# Fitting a helical minibinder to a viral A-type inclusion protein

A phenylalanine marks one end of this binding site, in a loop beside a helical surface rich in methionine and bordered by charged side chains. The target is a protein annotated as a viral A-type inclusion protein, from the Bacteroidota/Chlorobiota group, possibly a single domain of it.

Target sequence: MRLIFLYVFILISCESKVDTHQSNMELLDDVVNIHDELMVKMKDLKSLKNELTQDGVEPDNQLILELDNARSSMMKFMKKFSEDFQFDKYPMDRESYQDIDEKGLSIVNDKLKGQKKIVLEVSELFETSIANAEAAIKN

The starting binder, an 88-residue miniprotein: NEEIEDAAEFFLELLKESKGNPLLIIYLLVRFLKRQLKDIDFDDLMEIVSILDEVLEDGDYDEETVRQAKQMIAEFFEEFLERFREEQ

In silico complex, binder last:
């Protein structure tokens, strides 16, 4: 009877650690993939700003401020990402999960959830600023 | 290539403003360049590598960090040259 409780406890503990690690890997992939998509769109921010400027739009116009804010938000996201994580440590070094206890995995999970929220907010700023600028530009 | 130039300027600005270890930022730059591999010409690549080398030399990074960063850049450069040979 005591052996059964120990066996169940070990199985539950192993499953929880593996589940948190899998969540971390999914969250990290999401953050990095969204980052890569936004990097491709960086050209659109600059191109639209230049086109608006050629059309006589003033630098303090809301369309230009939103494009600039999208770029600045991407910079701020990247600074925080590089401060929160290191290339040669978990979660970037995925093999290092073996050396991390469940508490450490949970701390990384919280950081990654925060990073995903931030990068999604940046993605929304890109989408909105680009759509507004495109709508303002005539053929 | 204008898209590559814009990305390089962004990553270089980020490296100058960041006070942390540069390896993660360089890794993300290399990820982006790998996606653009067929659009990068040799002159663009040499300019990016030259600027990265200058940033690494001017920064207060330890020797192992500089070594790892240069190794990462060199591995990307070898991948570029392999693609270039295949195109002839």
């Amino acid at each position: 009877m005591r052996l059964i409780f120990l066996y169940v406890f070990i199985l539950i503990s192993c499953e929880s650690k593996v589940d948190t690690h899998q969540s971390n890997m999914e969250l990290l992939d999401d953050v990095v993939n969204i980052h890569d998509e936004l990097m491709v769109k960086m050209k659109d921010l600059k191109s639209l700003k230049n086109e608006l400027t050629q059309d006589g739009v003033e630098p303090d116009n809301q369309l230009i401020l939103e494009l600039d804010n999208a770029r600045s938000s991407m910079m701020k996201f990247m600074k925080k990402f590089s401060e929160d994580f290191q290339f040669d440590k978990y979660p970037m070094d995925r093999e290092s999960y073996q050396d991390i206890d469940e508490k450490g995995l949970s701390i990384v999970n919280d950081k990654l959830k925060g990073q995903k929220k931030i990068v999604l907010e940046v993605s929304e700023l890109f989408e909105t600023s680009i759509a507004n600028a495109e709508a303002a530009i005539k053929n | 290539n204008e898209e590559i130039e814009d990305a390089a300027e962004f990553f270089l600005e980020l490296l100058k403003e960041s006070k942390g270890n540069p390896l993660l930022i360089i890794y993300l730059l290399v990820r982006f360049l790998k996606r653009q591999l067929k659009d990068i010409d040799f002159d663009d690549l040499m300019e990016i590598v030259s600027i990265l080398d200058e940033v690494l030399e001017d920064g207060d990074y330890d020797e192992e960090t500089v070594r790892q960063a240069k190794q990462m850049i060199a591995e990307f450069f070898e991948e570029f040259l392999e693609r270039f040979r295949e195109e002839q």

Every structure and outcome here is a model's prediction, and none has been checked by experiment.

The loop phenylalanine is target Phe87, which meets binder Leu23, Tyr27 and Met72. The binder's first helix lies along target Met39, Met42, Met75 and Met78, while its second runs from the loop toward target Asp36. Each mutant is compared with the parent, meaning the best design up to that point.

## F77H

After F77H, the binder is predicted to match the parent in affinity. Binder position 77 lies in the fourth helix, and neither phenylalanine nor the more polar histidine makes lasting contact with the target. The starting design remains the parent.

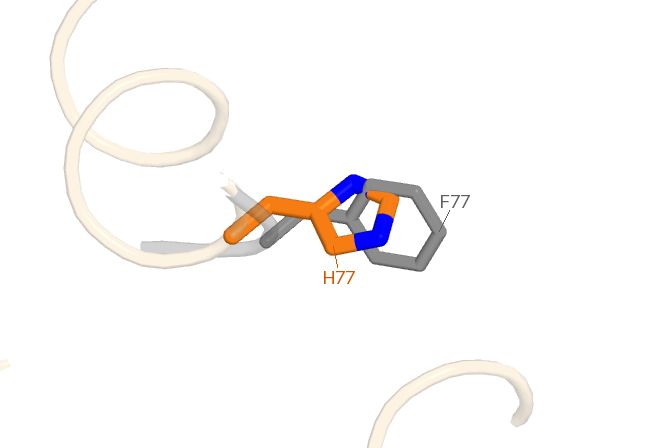
F77H with no target residue near enough to draw; in the close-ups, the old side chain is gray, the new one orange and target residues blue. Dashes in these pictures mark polar contacts in a single prediction; some don't hold up in repeat predictions, and the text doesn't count them.

## L14D + E17A

The L14D + E17A mutant falls far short of the parent in predicted binding and is dropped. In the first helix, binder Leu14 rests against target Met75, Met78 and Lys79, whereas Asp14 only grazes the methionines. Ala17 gives up the faint contacts of Glu17. A charge facing greasy methionines is the likelier problem, though the pair does not separate the two replacements.

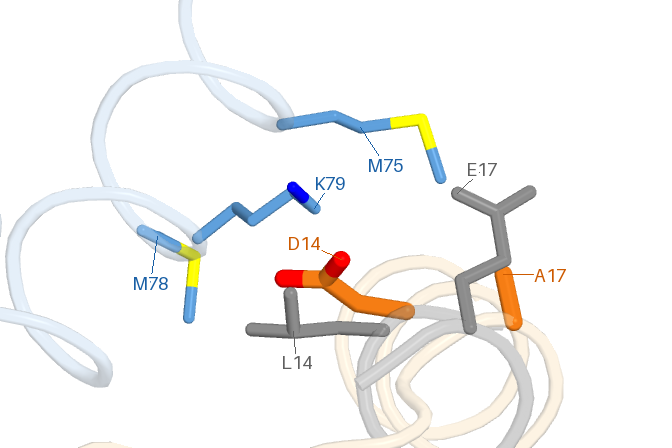
L14D + E17A beside target Met75, Met78 and Lys79.

## E17S + F32I

With E17S + F32I on the binder, predicted binding is about level with the parent's. Ser17 brushes target Met75 and Lys79, as Glu17 does. In the second helix, Phe32 covers target Met39 and Val40, while Ile32 keeps Met39 and meets His35 and Asp36. Another hydrophobic shape seems acceptable here, but the parent stays.

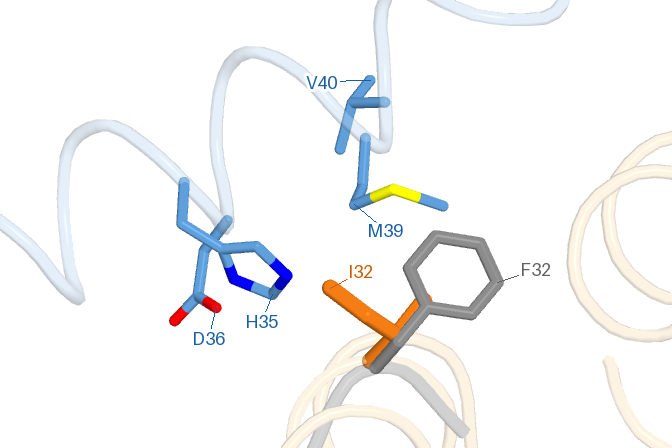
F32I with target His35, Asp36, Met39 and Val40.

## R35K

Under R35K, the computed affinity hardly moves. Binder Arg35, in the second helix, forms a salt bridge with target Asp36, and lysine preserves it. Either positive side chain appears to serve, and arginine is retained.

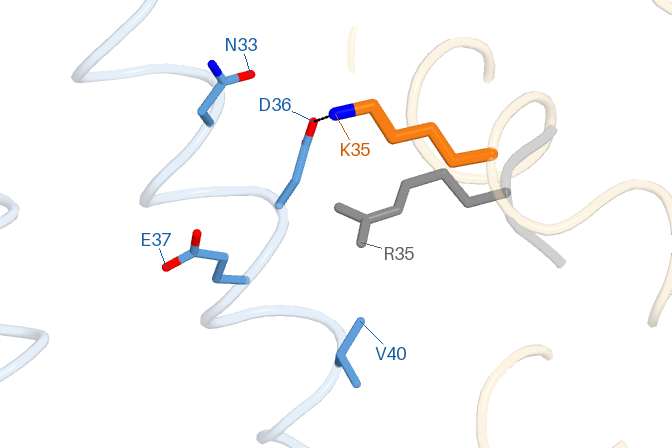
R35K near target Asn33, Asp36, Glu37 and Val40.

## L24E

After L24E, the model predicts a large loss of affinity. Binder Leu24, early in the second helix, nestles among target Phe81, Phe85 and Met92. Glu24 leaves Met92, contacts Ser82, Gln86 and Phe87, and hydrogen-bonds to the Phe87 backbone. That bond probably cannot repay the cost of stripping water from a carboxylate among aromatic rings. Leucine stays.

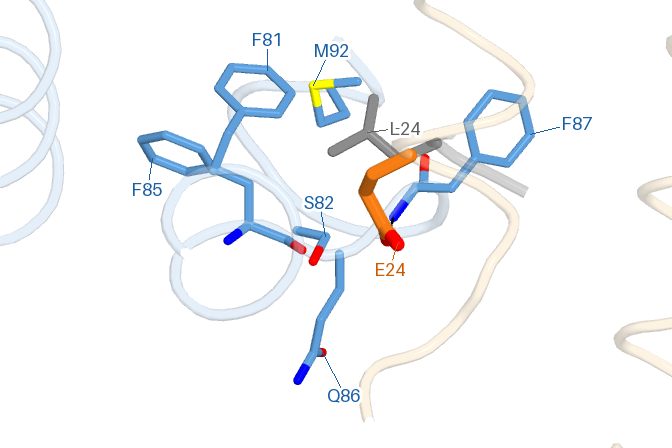
L24E among target Phe81, Ser82, Phe85, Gln86, Phe87 and Met92.

## D6H

The D6H mutant is expected to bind much like the parent. Binder Asp6, in the first helix, forms a salt bridge with target Lys46, whereas histidine lies against Lys43 and Lys46 without one. The charge pair therefore seems replaceable, although histidine is not adopted.

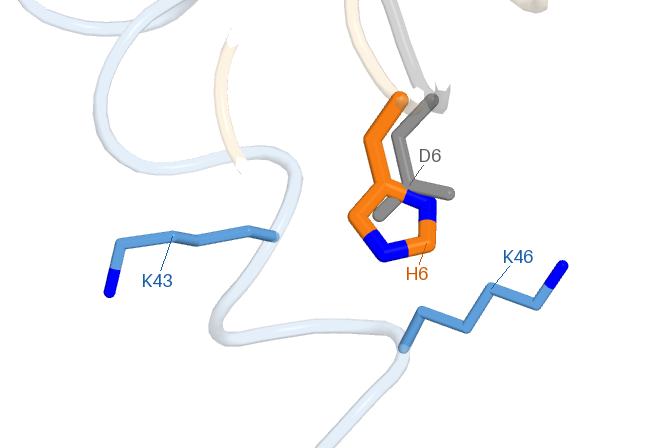
D6H beside target Lys43 and Lys46.

## L23Y

L23Y on the binder brings predicted binding down. Binder Leu23 leans on target Phe87, but the larger tyrosine reaches toward Lys89 and Met92 instead. Binder Tyr27 and Met72 also lose Phe87, and Phe32 loses target Val40. New hydrogen bonds to target Ser82 and Gln86 apparently do not make up for the disrupted cluster, and Leu23 is kept.

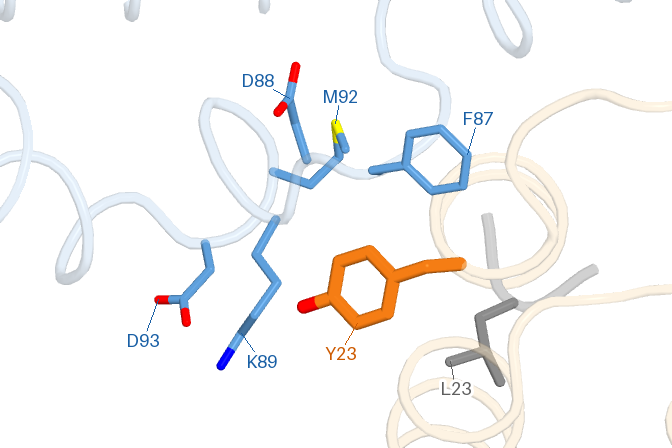
L23Y with target Phe87, Asp88, Lys89, Met92 and Asp93.

## V30L + D53F

Under V30L + D53F, modelled affinity is essentially unchanged. These binder positions, in the second and third helices, have no persistent target contact before or after. Binder Phe11 loses its contact with target Met78, to little apparent effect. Neither replacement is carried forward.

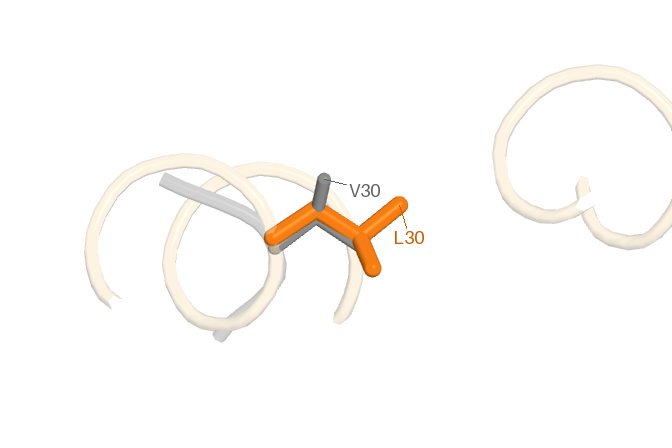
V30L, with no target residue close enough to show.

## D6T

After D6T, the binder shows a predicted gain in affinity and becomes the new parent. Threonine gives up the salt bridge from Asp6 to target Lys46 and settles against Met42 and Lys43. Its methyl group may suit the methionine and the hydrocarbon stem of the lysine. Histidine also loses the bridge but does not gain Met42, so the benefit probably comes from fit more than from removing a charge.

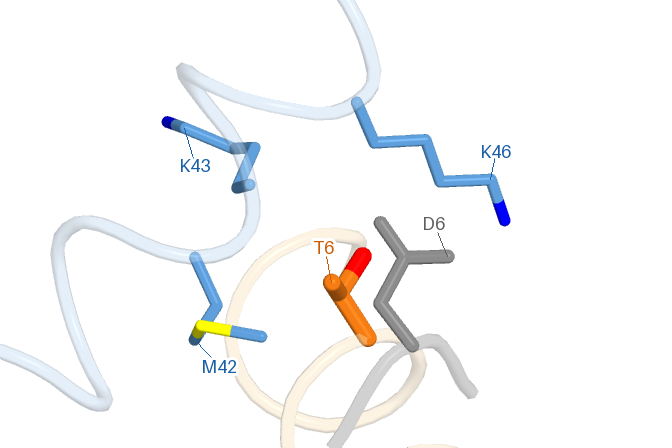
D6T against target Met42, Lys43 and Lys46.

## F10Y + L28I

The F10Y + L28I mutant underperforms the parent in predicted binding and is set aside. Binder Phe10, in the first helix, contacts target Met39, Met42, Met74, Met75 and Met78. Tyrosine adds a hydrogen bond to His35 but loses Met78. On the second helix, Ile28 trades the His35 and Phe81 contacts of leucine for Val32 and Met78. Either a hydroxyl among methionines or the altered branching could be responsible.

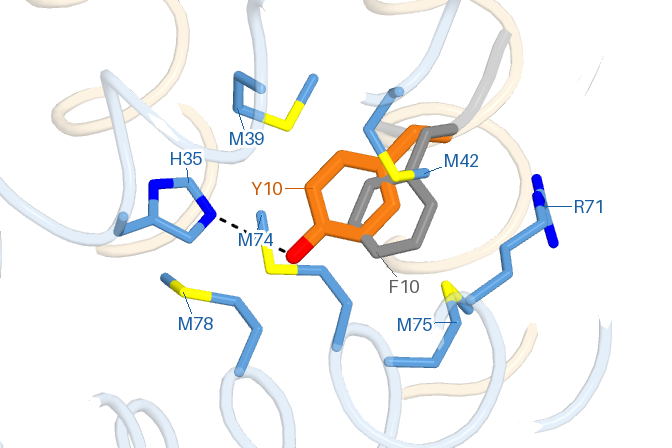
F10Y with target His35, Arg71 and the surrounding methionines.

## E17Q + L24S

With E17Q + L24S on the binder, predicted binding is flat, and the parent stays. Gln17 makes a hydrogen bond to target Lys79 where the parent's Glu17 makes a salt bridge. Ser24 abandons the hydrophobic contacts of leucine, touches Ser82 and hydrogen-bonds to the backbone of Phe85 and Phe87. Unlike glutamate, serine may satisfy the loop without burying a charge.

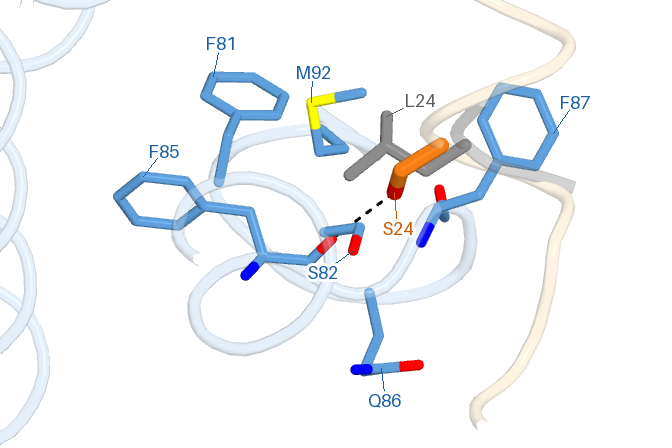
L24S beside target Phe81, Ser82, Phe85, Gln86, Phe87 and Met92.

## M46E

Under M46E, the expected affinity stays about where it is. Binder position 46, in the third helix, does not engage the target as methionine or as glutamate, so the new charge has no partner across the interface. Methionine is retained.

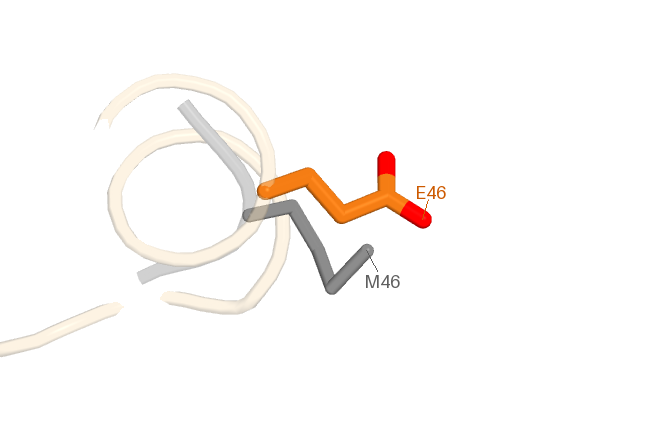
M46E, with no target residue within drawing range.

## E3A + E13D

After E3A + E13D, predicted affinity is on a par with the parent's. Both positions are in the binder's first helix. Ala3 still touches target Lys43, as Glu3 does. Asp13 keeps the salt bridge to target Arg71 but lacks the Met75 contact of the longer Glu13. Side-chain length seems to matter little here, and the parent is unchanged.

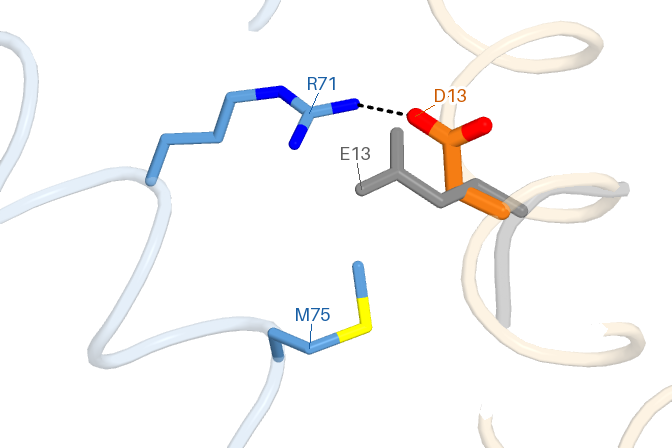
E13D near target Arg71 and Met75.

## F10A + E87N

The F10A + E87N mutant is predicted to outperform the parent, and it takes over that role. Binder Phe10 has extensive methionine contacts, yet Ala10 only skims target Met39, Met42, Arg71 and Met75. Binder position 87, in the fourth helix, stays clear of the target as either residue.

Elsewhere, binder Thr6 gains target Lys46 and Leu24 gains Ser82 and Gln86, while Glu17 loses its salt bridge to Lys79. Removing the ring may let the helices seat more comfortably, but the contacts do not settle this, and neither replacement can be credited alone.

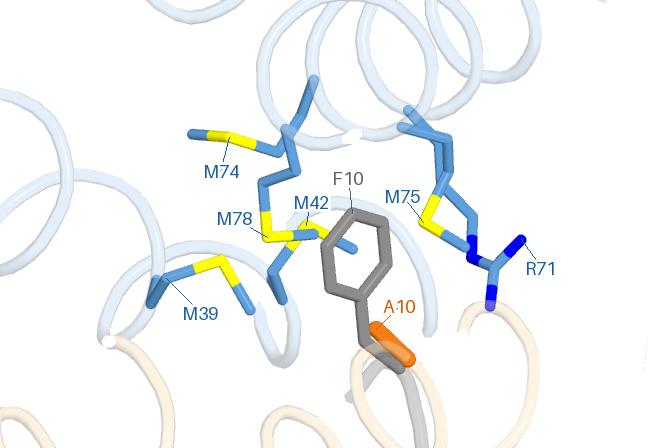
F10A facing target Met39, Met42, Arg71, Met74, Met75 and Met78.

## A10W

A10W on the binder sends predicted binding sharply down. Tryptophan reaches target Met42, Arg71, Met74, Met75 and Met78, far more extensively than alanine. However, binder Thr6 loses target Lys46, Phe11 loses His35 and Phe32 loses Val40. The bulky ring plausibly wedges the surfaces apart, gaining local contact at the expense of the overall fit. Ala10 stays.

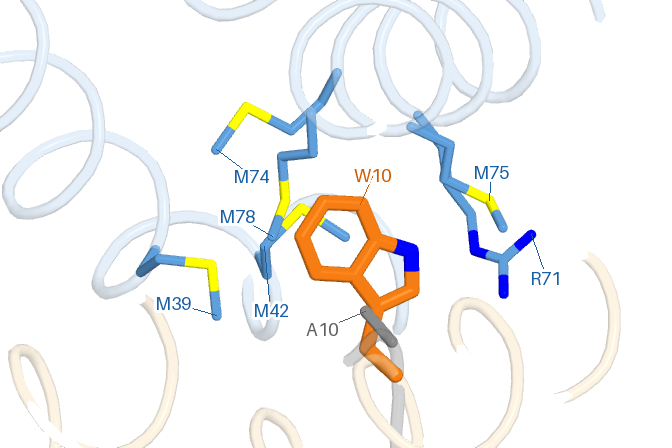
A10W among target Met39, Met42, Arg71, Met74, Met75 and Met78.

## L14K + L28M

Under L14K + L28M, computed affinity drops steeply, and the mutant is discarded. Binder Lys14 retains the Met75 and Met78 contacts of leucine but also brings a positive charge up to target Lys79. Met28 keeps target His35 and Phe81 while losing Met78. As with Asp14, a charge on the methionine patch is a reasonable suspect, though position 28 may share the blame.

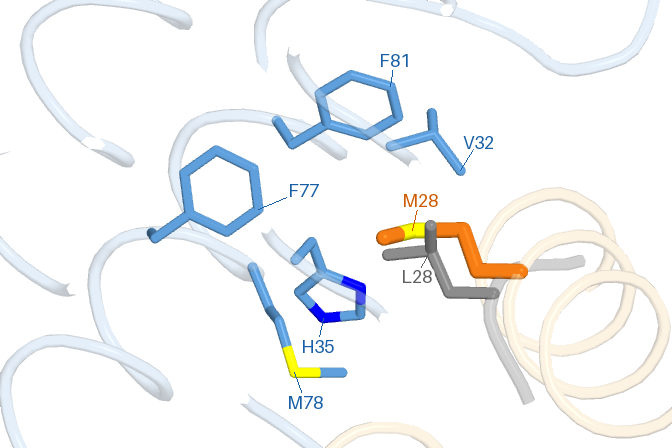
L28M with target Val32, His35, Phe77, Met78 and Phe81.

## L24T + Q68K

After L24T + Q68K, the binder is expected to lose affinity, so the parent stands. Thr24 keeps target Phe81 and Ser82 and swaps the loop packing of leucine for hydrogen bonds to the Phe85 and Phe87 backbone. In the fourth helix, Lys68 forms a salt bridge with target Asp88, which Gln68 only grazes. Binder Leu28 loses target Met78. Serine makes the same backbone bonds without a predicted penalty, so the contacts do not readily explain this result.

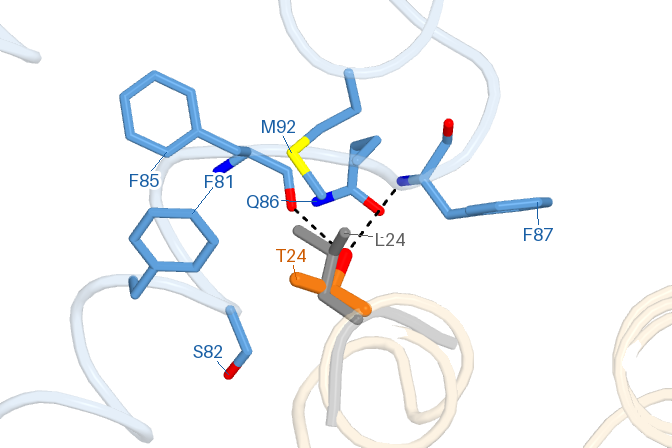
L24T beside target Phe81, Ser82, Phe85, Gln86, Phe87 and Met92.

## L24N

The L24N mutant performs like the parent in predicted binding. Binder Asn24 preserves the contacts of leucine with target Phe81, Ser82, Phe87 and Met92, and hydrogen-bonds to the Phe85 backbone. Close to leucine in size and uncharged, it seems to trade some hydrophobic contact for a polar one at little cost. Leucine is kept.

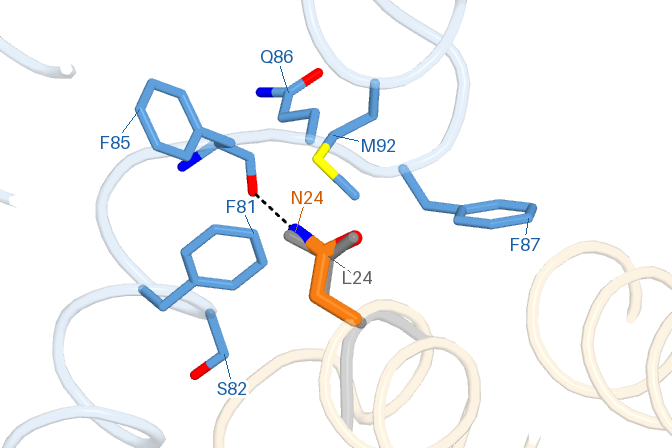
L24N among target Phe81, Ser82, Phe85, Gln86, Phe87 and Met92.

## The resulting design

The best design overall carries D6T + F10A + E87N. It is predicted to bind far better than the starting binder, and its interface is modelled with confidence.

Final sequence: NEEIETAAEAFLELLKESKGNPLLIIYLLVRFLKRQLKDIDFDDLMEIVSILDEVLEDGDYDEETVRQAKQMIAEFFEEFLERFRENQ

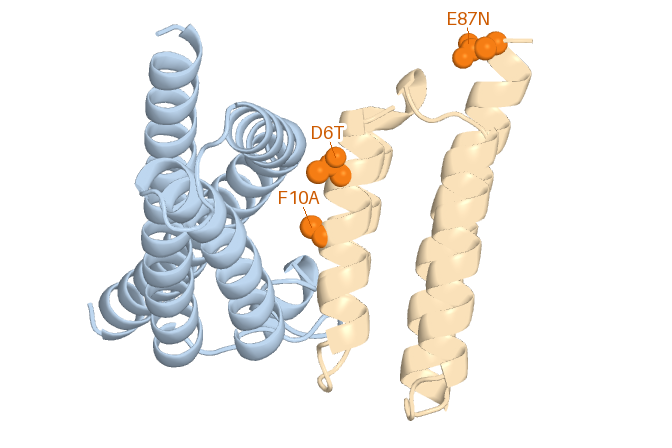
The final complex, with the target pale blue, the binder pale orange and the side chains that differ from the start as orange spheres.

## What this target wants from a binder

The predictions favor a hydrophobic center of moderate bulk. Binder Phe11, Leu14 and Leu28 gather around target Met78, and Phe32 covers Met39 and Val40, with isoleucine a plausible alternative there. Along the first helix, the models prefer threonine at position 6, against target Met42, and alanine over tryptophan at position 10.

At the loop, they favor keeping binder Leu23, Tyr27 and Met72 around target Phe87. Position 24 suits leucine and also accepts asparagine or serine, which bond to the loop backbone, although the threonine-containing mutant fares worse.

Around the rim, the modelled interface pairs an acidic binder residue at position 13 with target Arg71, Glu9 with target Lys46, and Arg31 with target Asp36. Positions 3, 17 and 35 tolerate the modest changes tried, apart from an unresolved Ala17, and replacements made only away from the interface offer no predicted gain.

The predictions argue against glutamate at position 24, tyrosine at 23 and tryptophan at 10. Less certainly, because these come from paired replacements, they also disfavor either charge at position 14 and departures from leucine at 28.